Substitutions in a nanobody against a Comamonadaceae tail assembly chaperone

The surface this nanobody covers on its target, a tail assembly chaperone from Comamonadaceae, is part helix and part strand. The helices present alanines and larger hydrophobic side chains, bordered by polar and charged ones. The strands mix small nonpolar residues with an arginine and an aspartate. All structures and binding outcomes here are computed predictions, and none has been measured.

Target sequence: MAQKLKINAKPTFSAPVVLRLAADNGEVQDVPFTAIFRRVKGSEANAMQAQLEARQLKDSELLDKVLAGWEGLEAEDGTPFHFTPENRAAAREDWPTFEAAIVFAYFKHQDAAVVKN

Starting nanobody: DVQLVESGGGLVQPGGSLRLSCAASGFISSLGEMGWFRQAPGKEREFIGAILLISGVTYYAVSEKGRFTISRDNSKNTLYLQMNSLRPEDTAVYYCAAEKEFPGYMKPEDVDYWGQGTLVTVSS

Predicted structure:
Amino acid sequence: MAQKLKINAKPTFSAPVVLRLAADNGEVQDVPFTAIFRRVKGSEANAMQAQLEARQLKDSELLDKVLAGWEGLEAEDGTPFHFTPENRAAAREDWPTFEAAIVFAYFKHQDAAVVKN
Amino acid sequence: DVQLVESGGGLVQPGGSLRLSCAASGFISSLGEMGWFRQAPGKEREFIGAILLISGVTYYAVSEKGRFTISRDNSKNTLYLQMNSLRPEDTAVYYCAAEKEFPGYMKPEDVDYWGQGTLVTVSS
């Protein structure tokens, strides 16, 4: 039976996300924020990545499993854009890259040791 | 390193269609997104659209009005640009671009790899 490596691992981890949005005048705005993710086993993360690439899993479905929160997003009035199902759905509707940027950050920061052949 | 090679450019009549290809090779697993730009004579490079490689989501410049479609062939690491209803104003050198880091609306200054470009001329 393999031992478990003792690491400073919480059930969640944080990763930076940079969402780029185009304003009406064509200028690109960088919207940095922090996503909070649930940890899963490396084999499960690898399987989900393969399913996304094969179009067998949607971004929203992956995030349903692993996204636990976000920090640093603002509503138009300057108050926090709260992590709620309604706000997530609205952002997905308004900004087609919103959830894709979060998914990208998940795989980029979950395990830098993941190697594809 | 990553190499990008465009093909498919040429002369086409107004109203015609053309499909550009971009073959990617090298350390392509490091890429976050690929996209297309174009540059008309005397103008700055203009973003057309891109695809996020891990999820397959496509997005286009705000000014793009649906005449162009981006797709890819996962098995061949090839990005496509389908251009329909071409106009003389679409005459430009079209560039394939790739970026490692920041998904969404590519900025030319953040592009990590450029192709050499393929000329599209729309003229009768």

Residues are numbered sequentially along each chain, not by an antibody scheme. In the starting model, the binder's CDR2 loop lies against the helices: its L52 and V57 meet target A100, its I54 meets Q49 and F107, and its Y59 meets T97. In CDR3, binder P103 rests on target F104, while binder Y105 lies across target R20, A22 and V28. Salt bridges join binder E99 and D110 to target R20, binder E101 to target K108, and binder K107 to target D30.

Each round makes one substitution in the working design, meaning the best design so far, and is judged against it.

1. Which bin does I54F fall into: stronger binder, weaker binder or no change? Weaker binder, by prediction. The isoleucine at this CDR2 position sits against target Q49 and F107, both in helices. With phenylalanine, the model cannot place the nanobody reliably, so there are no new contacts to trust. An aromatic ring might seem a natural partner for F107, but it is wider and more rigid than isoleucine and may not fit the space.

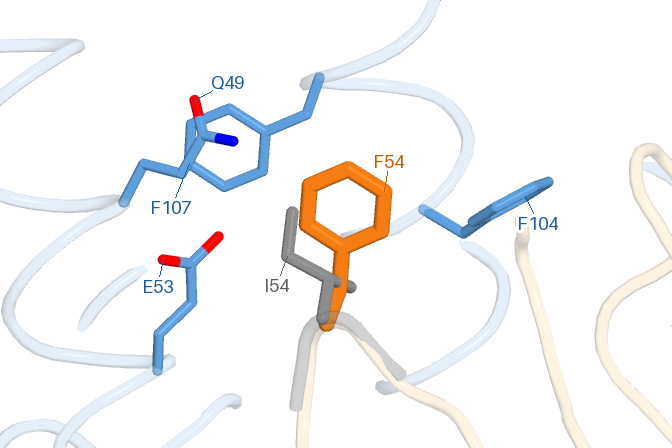
I54F with target Q49, E53, F104 and F107, showing the old side chain in gray, the new one in orange and the target's residues in blue. Throughout, dashed lines are the polar contacts of just the one model drawn; the text follows the consensus of the predictions, so the two can differ.

2. Which word fits the predicted binding of I54Y, stronger or weaker? Weaker. Tyrosine adds a hydroxyl that could in principle hydrogen-bond to target Q49. Yet the isoleucine's contacts with Q49 and F107 again give way to an uncertain complex, which suggests that a polar tip does not make up for the ring's shape.

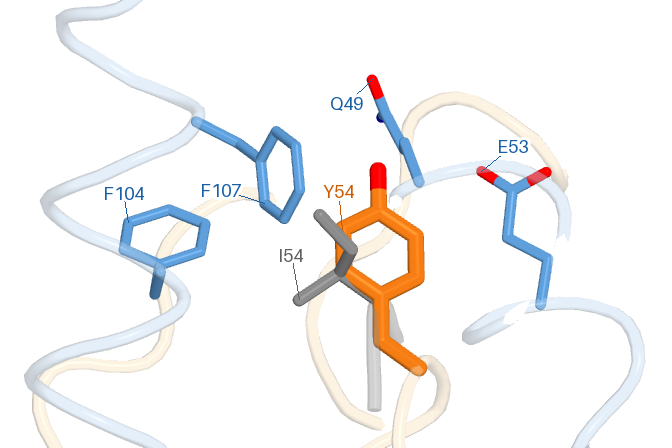
I54Y beside target Q49, E53, F104 and F107.

3. Is the I54W variant a stronger or weaker binder than the working design? Weaker, as modeled. Tryptophan puts the largest side chain of all where isoleucine meets target Q49 and F107, and no dependable arrangement emerges. Taken together, the aromatic substitutions imply that this spot does not reward hydrophobic bulk for its own sake.

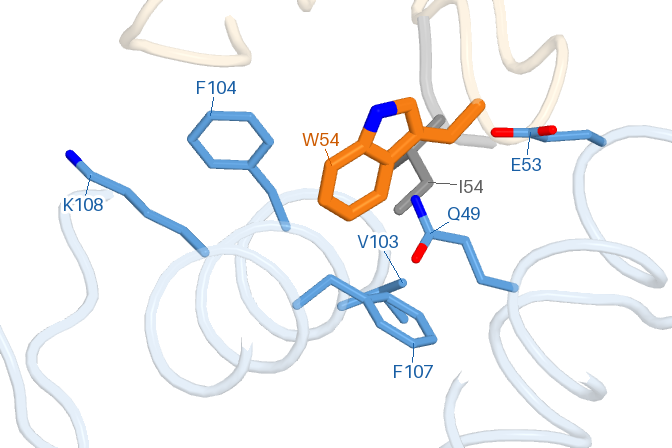
I54W among target Q49, E53, V103, F104, F107 and K108.

4. What is the expected effect of I54G on binding? Decline, and a large one. Glycine removes the side chain that touches target Q49 and F107, and the nanobody's position becomes doubtful. It also frees the backbone, which may loosen CDR2. Having no side chain here appears to cost more than having an oversized one.

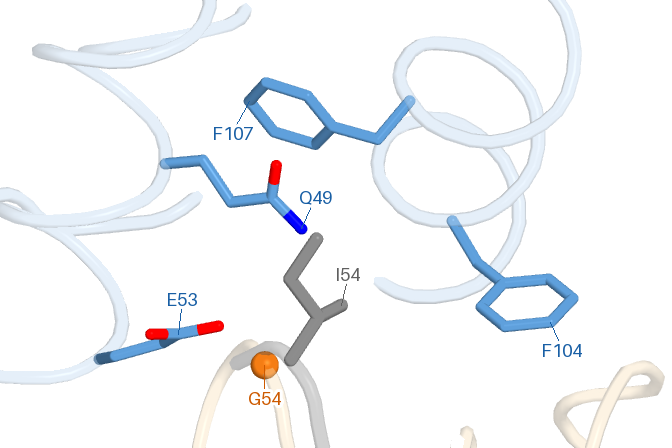
I54G with target Q49, E53, F104 and F107 nearby.

5. Where does G56R belong: stronger binder, weaker binder or no change? Essentially no change is predicted. Binder G56, in CDR2, only grazes target R55. Arginine reaches far enough to lie against target E53 and R55, but it also brings its positive charge close to that of R55. The added contact and the repulsion may roughly cancel. The working design keeps its glycine.

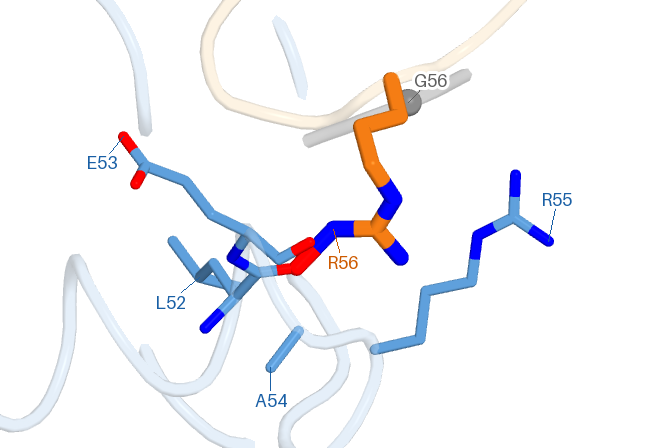
G56R alongside target L52, E53, A54 and R55.

6. Stronger or weaker: which describes L52D? Far weaker, the prediction says. Binder L52, in CDR2, rests on the methyl group of target A100, whereas the aspartate variant has no well-defined placement. A carboxylate is costly to strip of water, and an alanine side chain offers it no partner. Putting a charge against this nonpolar stretch of helix is a plausible cause.

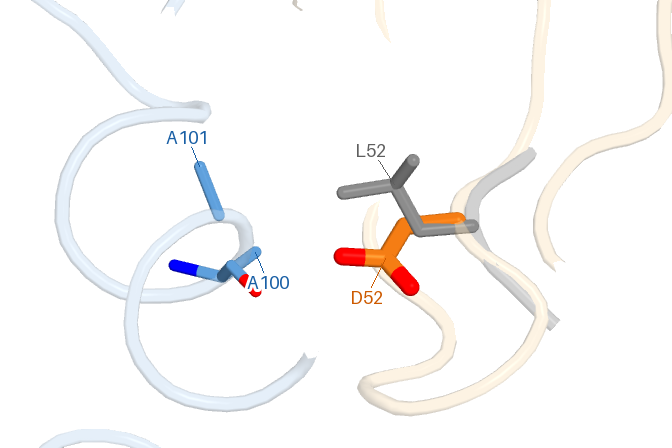
Binder substitution L52D, overlaid on the earlier design's pose, with target A100 and A101.

7. Does S55Y make a stronger or weaker binder than the working design? A weaker one, by computation. The small CDR2 serine lightly brushes target L52, R55, D59 and A100. With tyrosine there, the modeled complex is too uncertain to read. Light contact need not mean spare room, and the ring probably crowds these neighbors.

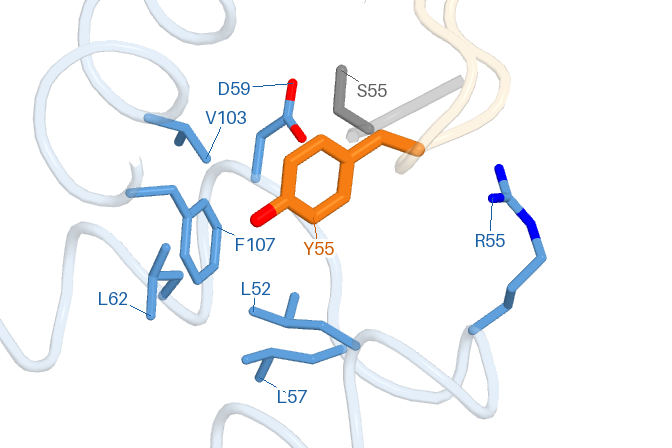
S55Y amid target L52, R55, L57, D59, L62, V103 and F107.

8. What verdict describes the predicted effect of I54L on binding? Improvement. Isoleucine contacts target Q49 and F107. Leucine keeps F107, exchanges Q49 for target L52 and E53, and adds a backbone hydrogen bond to target R55. The two side chains are the same size, but leucine branches one carbon farther from the backbone, which may let the loop settle more closely against the helices. I54L enters the working design.

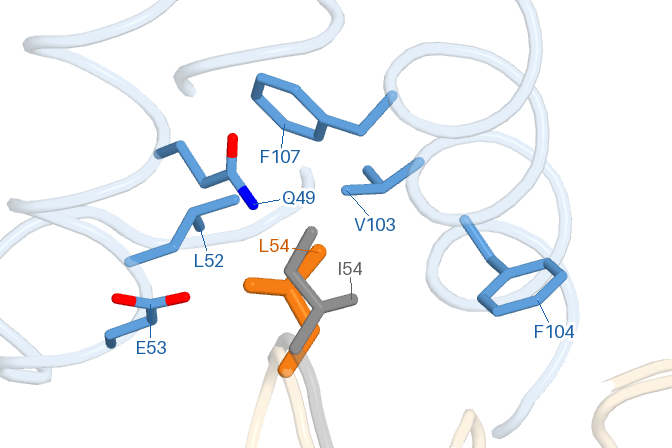
I54L surrounded by target Q49, L52, E53, V103, F104 and F107.

9. How would you sort S55K: stronger binder, weaker binder or no change? A much weaker binder, as predicted by the model. In the current working design, binder S55 hydrogen-bonds to target D59. Lysine could in principle form a salt bridge with that aspartate, but the variant finds no convincing position on the target. The side chain is probably too long for a gap that serine spans, and nearby target R55 may repel it.

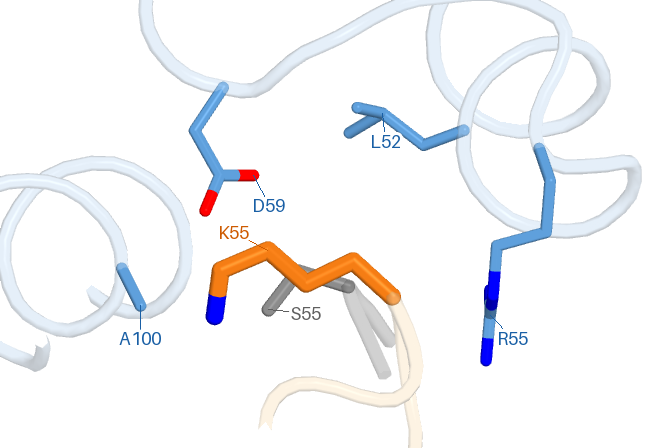
S55K, superimposed on the earlier design's pose, with target L52, R55, D59 and A100.

10. Is stronger or weaker the word for S55R? Weaker, by a wide computed margin. Arginine often pairs well with aspartate, yet it replaces the serine's hydrogen bond to target D59 with nothing the model can establish. Tyrosine, lysine and arginine are all much larger than serine, so size is the simplest shared explanation. Binder S55 stays.

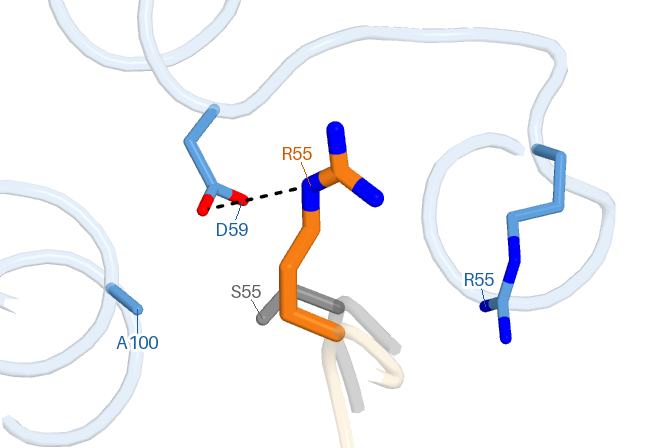
Binder substitution S55R near target R55, D59 and A100.

11. Compared with the working design, is V57I a stronger or weaker binder? It is predicted to be weaker. Binder V57, in CDR2, now makes only glancing contact with target D59, P96, T97 and A100. Isoleucine still just skims D59, P96 and A100, and it no longer reaches T97. The extra carbon buys no closer packing, though such small contact differences do not really explain the loss.

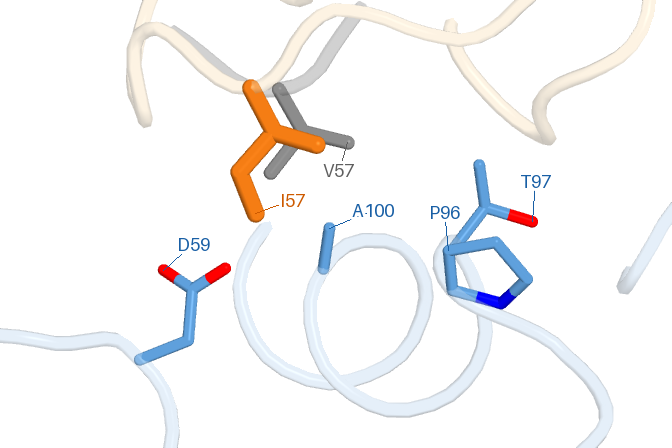
V57I facing target D59, P96, T97 and A100.

12. What verdict sums up the modeled consequence of P103Y for binding? Improvement. The CDR3 proline lies against target A101 and F104 on the helical side. Tyrosine instead lies on target V18 and R20 in a strand, and its backbone hydrogen-bonds to the backbone of R20. Unlike proline, tyrosine has a backbone NH and readily adopts an extended shape, so it may pair better with the strand. Elsewhere, binder Y105 loses contact with target A22, and binder K107 loses both its contact with target V28 and its salt bridge to D30. The new arrangement apparently outweighs these losses, and P103Y is carried forward.

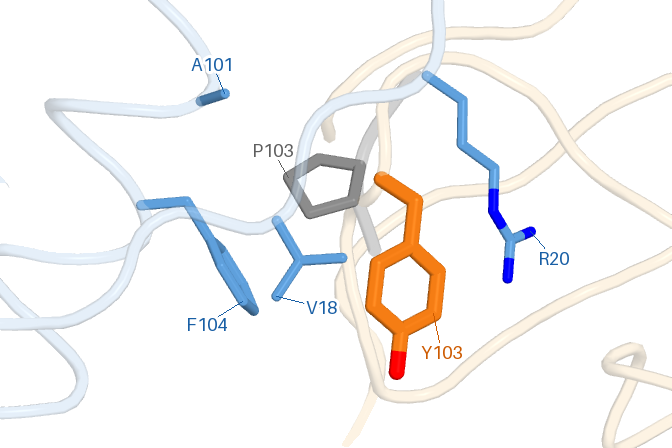
P103Y with target V18, R20, A101 and F104.

13. Stronger binder, weaker binder or no change: which bin takes L53Y? Weaker binder, with a large predicted drop. Binder L53, in CDR2, has only marginal contact with target R55, and the same is true of the tyrosine. The contacts do not account for this result. One possibility is that the leucine helps shape the loop that presents binder L54 and S55.

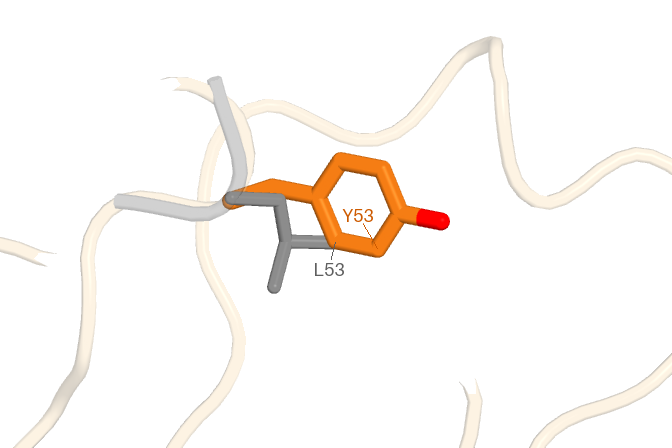
L53Y on the binder, with no target residue close enough to be drawn.

14. Which word would you pick for L52S, stronger or weaker? Stronger, according to the prediction. Binder L52 sits against target A100, while serine gives up that contact and only brushes target R55. The visible gain is nearby, where binder L54 now also reaches target V103. A smaller residue at binder position 52 may let CDR2 seat more deeply. This also suggests that the trouble with aspartate in round 6 lies more in its charge than in the loss of leucine, although that round starts from a different working design. L52S is kept.

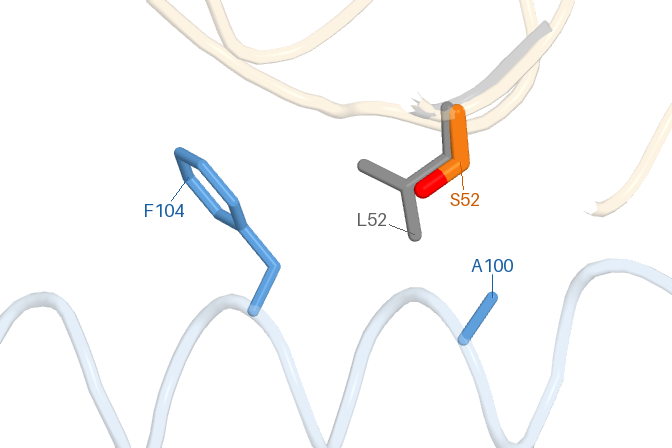
Binder substitution L52S next to target A100 and F104.

15. Is V57F expected to bind more strongly or more weakly than the working design? More weakly. Binder V57 by now rests against target P96 and A100, and phenylalanine adds T97 to these. Binder S55 also gains contact with target L52, and binder K107 regains target V28. However, binder L54 loses its contact with target E53 and its backbone hydrogen bond to target R55. The ring seems to shift CDR2 at the expense of L54, a cost that is not repaid even though binder R72 moves away from the like charge of target R55. Valine stays.

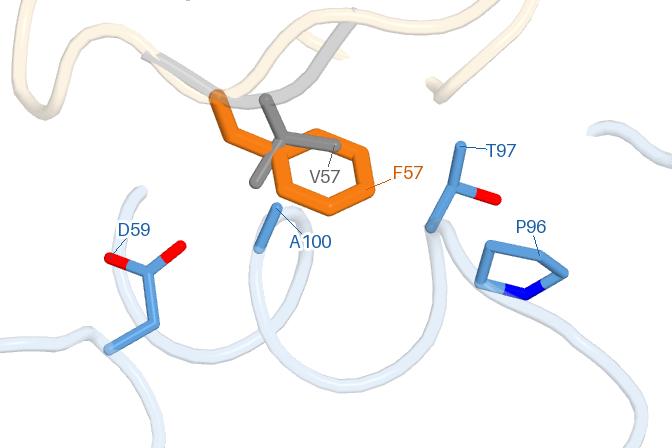
V57F beside target D59, P96, T97 and A100.

The best design overall carries L52S, I54L and P103Y. It is predicted to bind far better than the starting nanobody, and its interface is modeled with confidence.

Final nanobody: DVQLVESGGGLVQPGGSLRLSCAASGFISSLGEMGWFRQAPGKEREFIGAISLLSGVTYYAVSEKGRFTISRDNSKNTLYLQMNSLRPEDTAVYYCAAEKEFYGYMKPEDVDYWGQGTLVTVSS

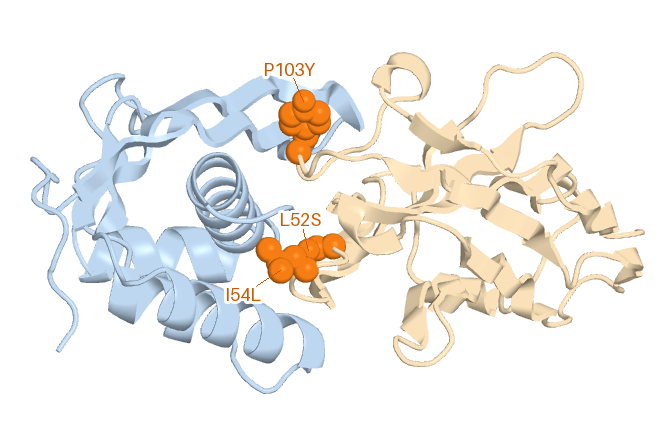
The whole final complex, with the target in pale blue, the binder in pale orange and the side chains that differ from the start as orange spheres.

On the target's helical side, the predictions favor a closely fitted CDR2. Binder position 54 does best with leucine, which contacts target L52, E53, V103 and F107 and makes a backbone hydrogen bond to target R55. Compact residues are preferred around it: a small, neutral serine at 52, a serine at 55 to hydrogen-bond with target D59, and a valine at 57 against target P96 and A100. Binder Y59 adds contact with target T97, and framework residue N74 hydrogen-bonds to the backbone of target E53.

On the strand side, they favor tyrosine over proline at binder position 103, lying on target V18 and R20 and pairing with the R20 backbone. Binder Y105 and D110 also engage R20, the aspartate through a salt bridge. CDR3 reaches the helices as well, with binder F102 on target T97, A100, A101 and F104, and binder E101 paired with target K108. Within CDR3 only position 103 is varied, so the other roles rest on modeled contacts alone.

The predictions argue against aromatic rings at binder positions 53, 54, 55 and 57, glycine at 54, aspartate at 52, long positive side chains at 55, and even the small step up to isoleucine at 57. On this surface they favor a matching shape and backbone hydrogen bonds over added bulk in CDR2.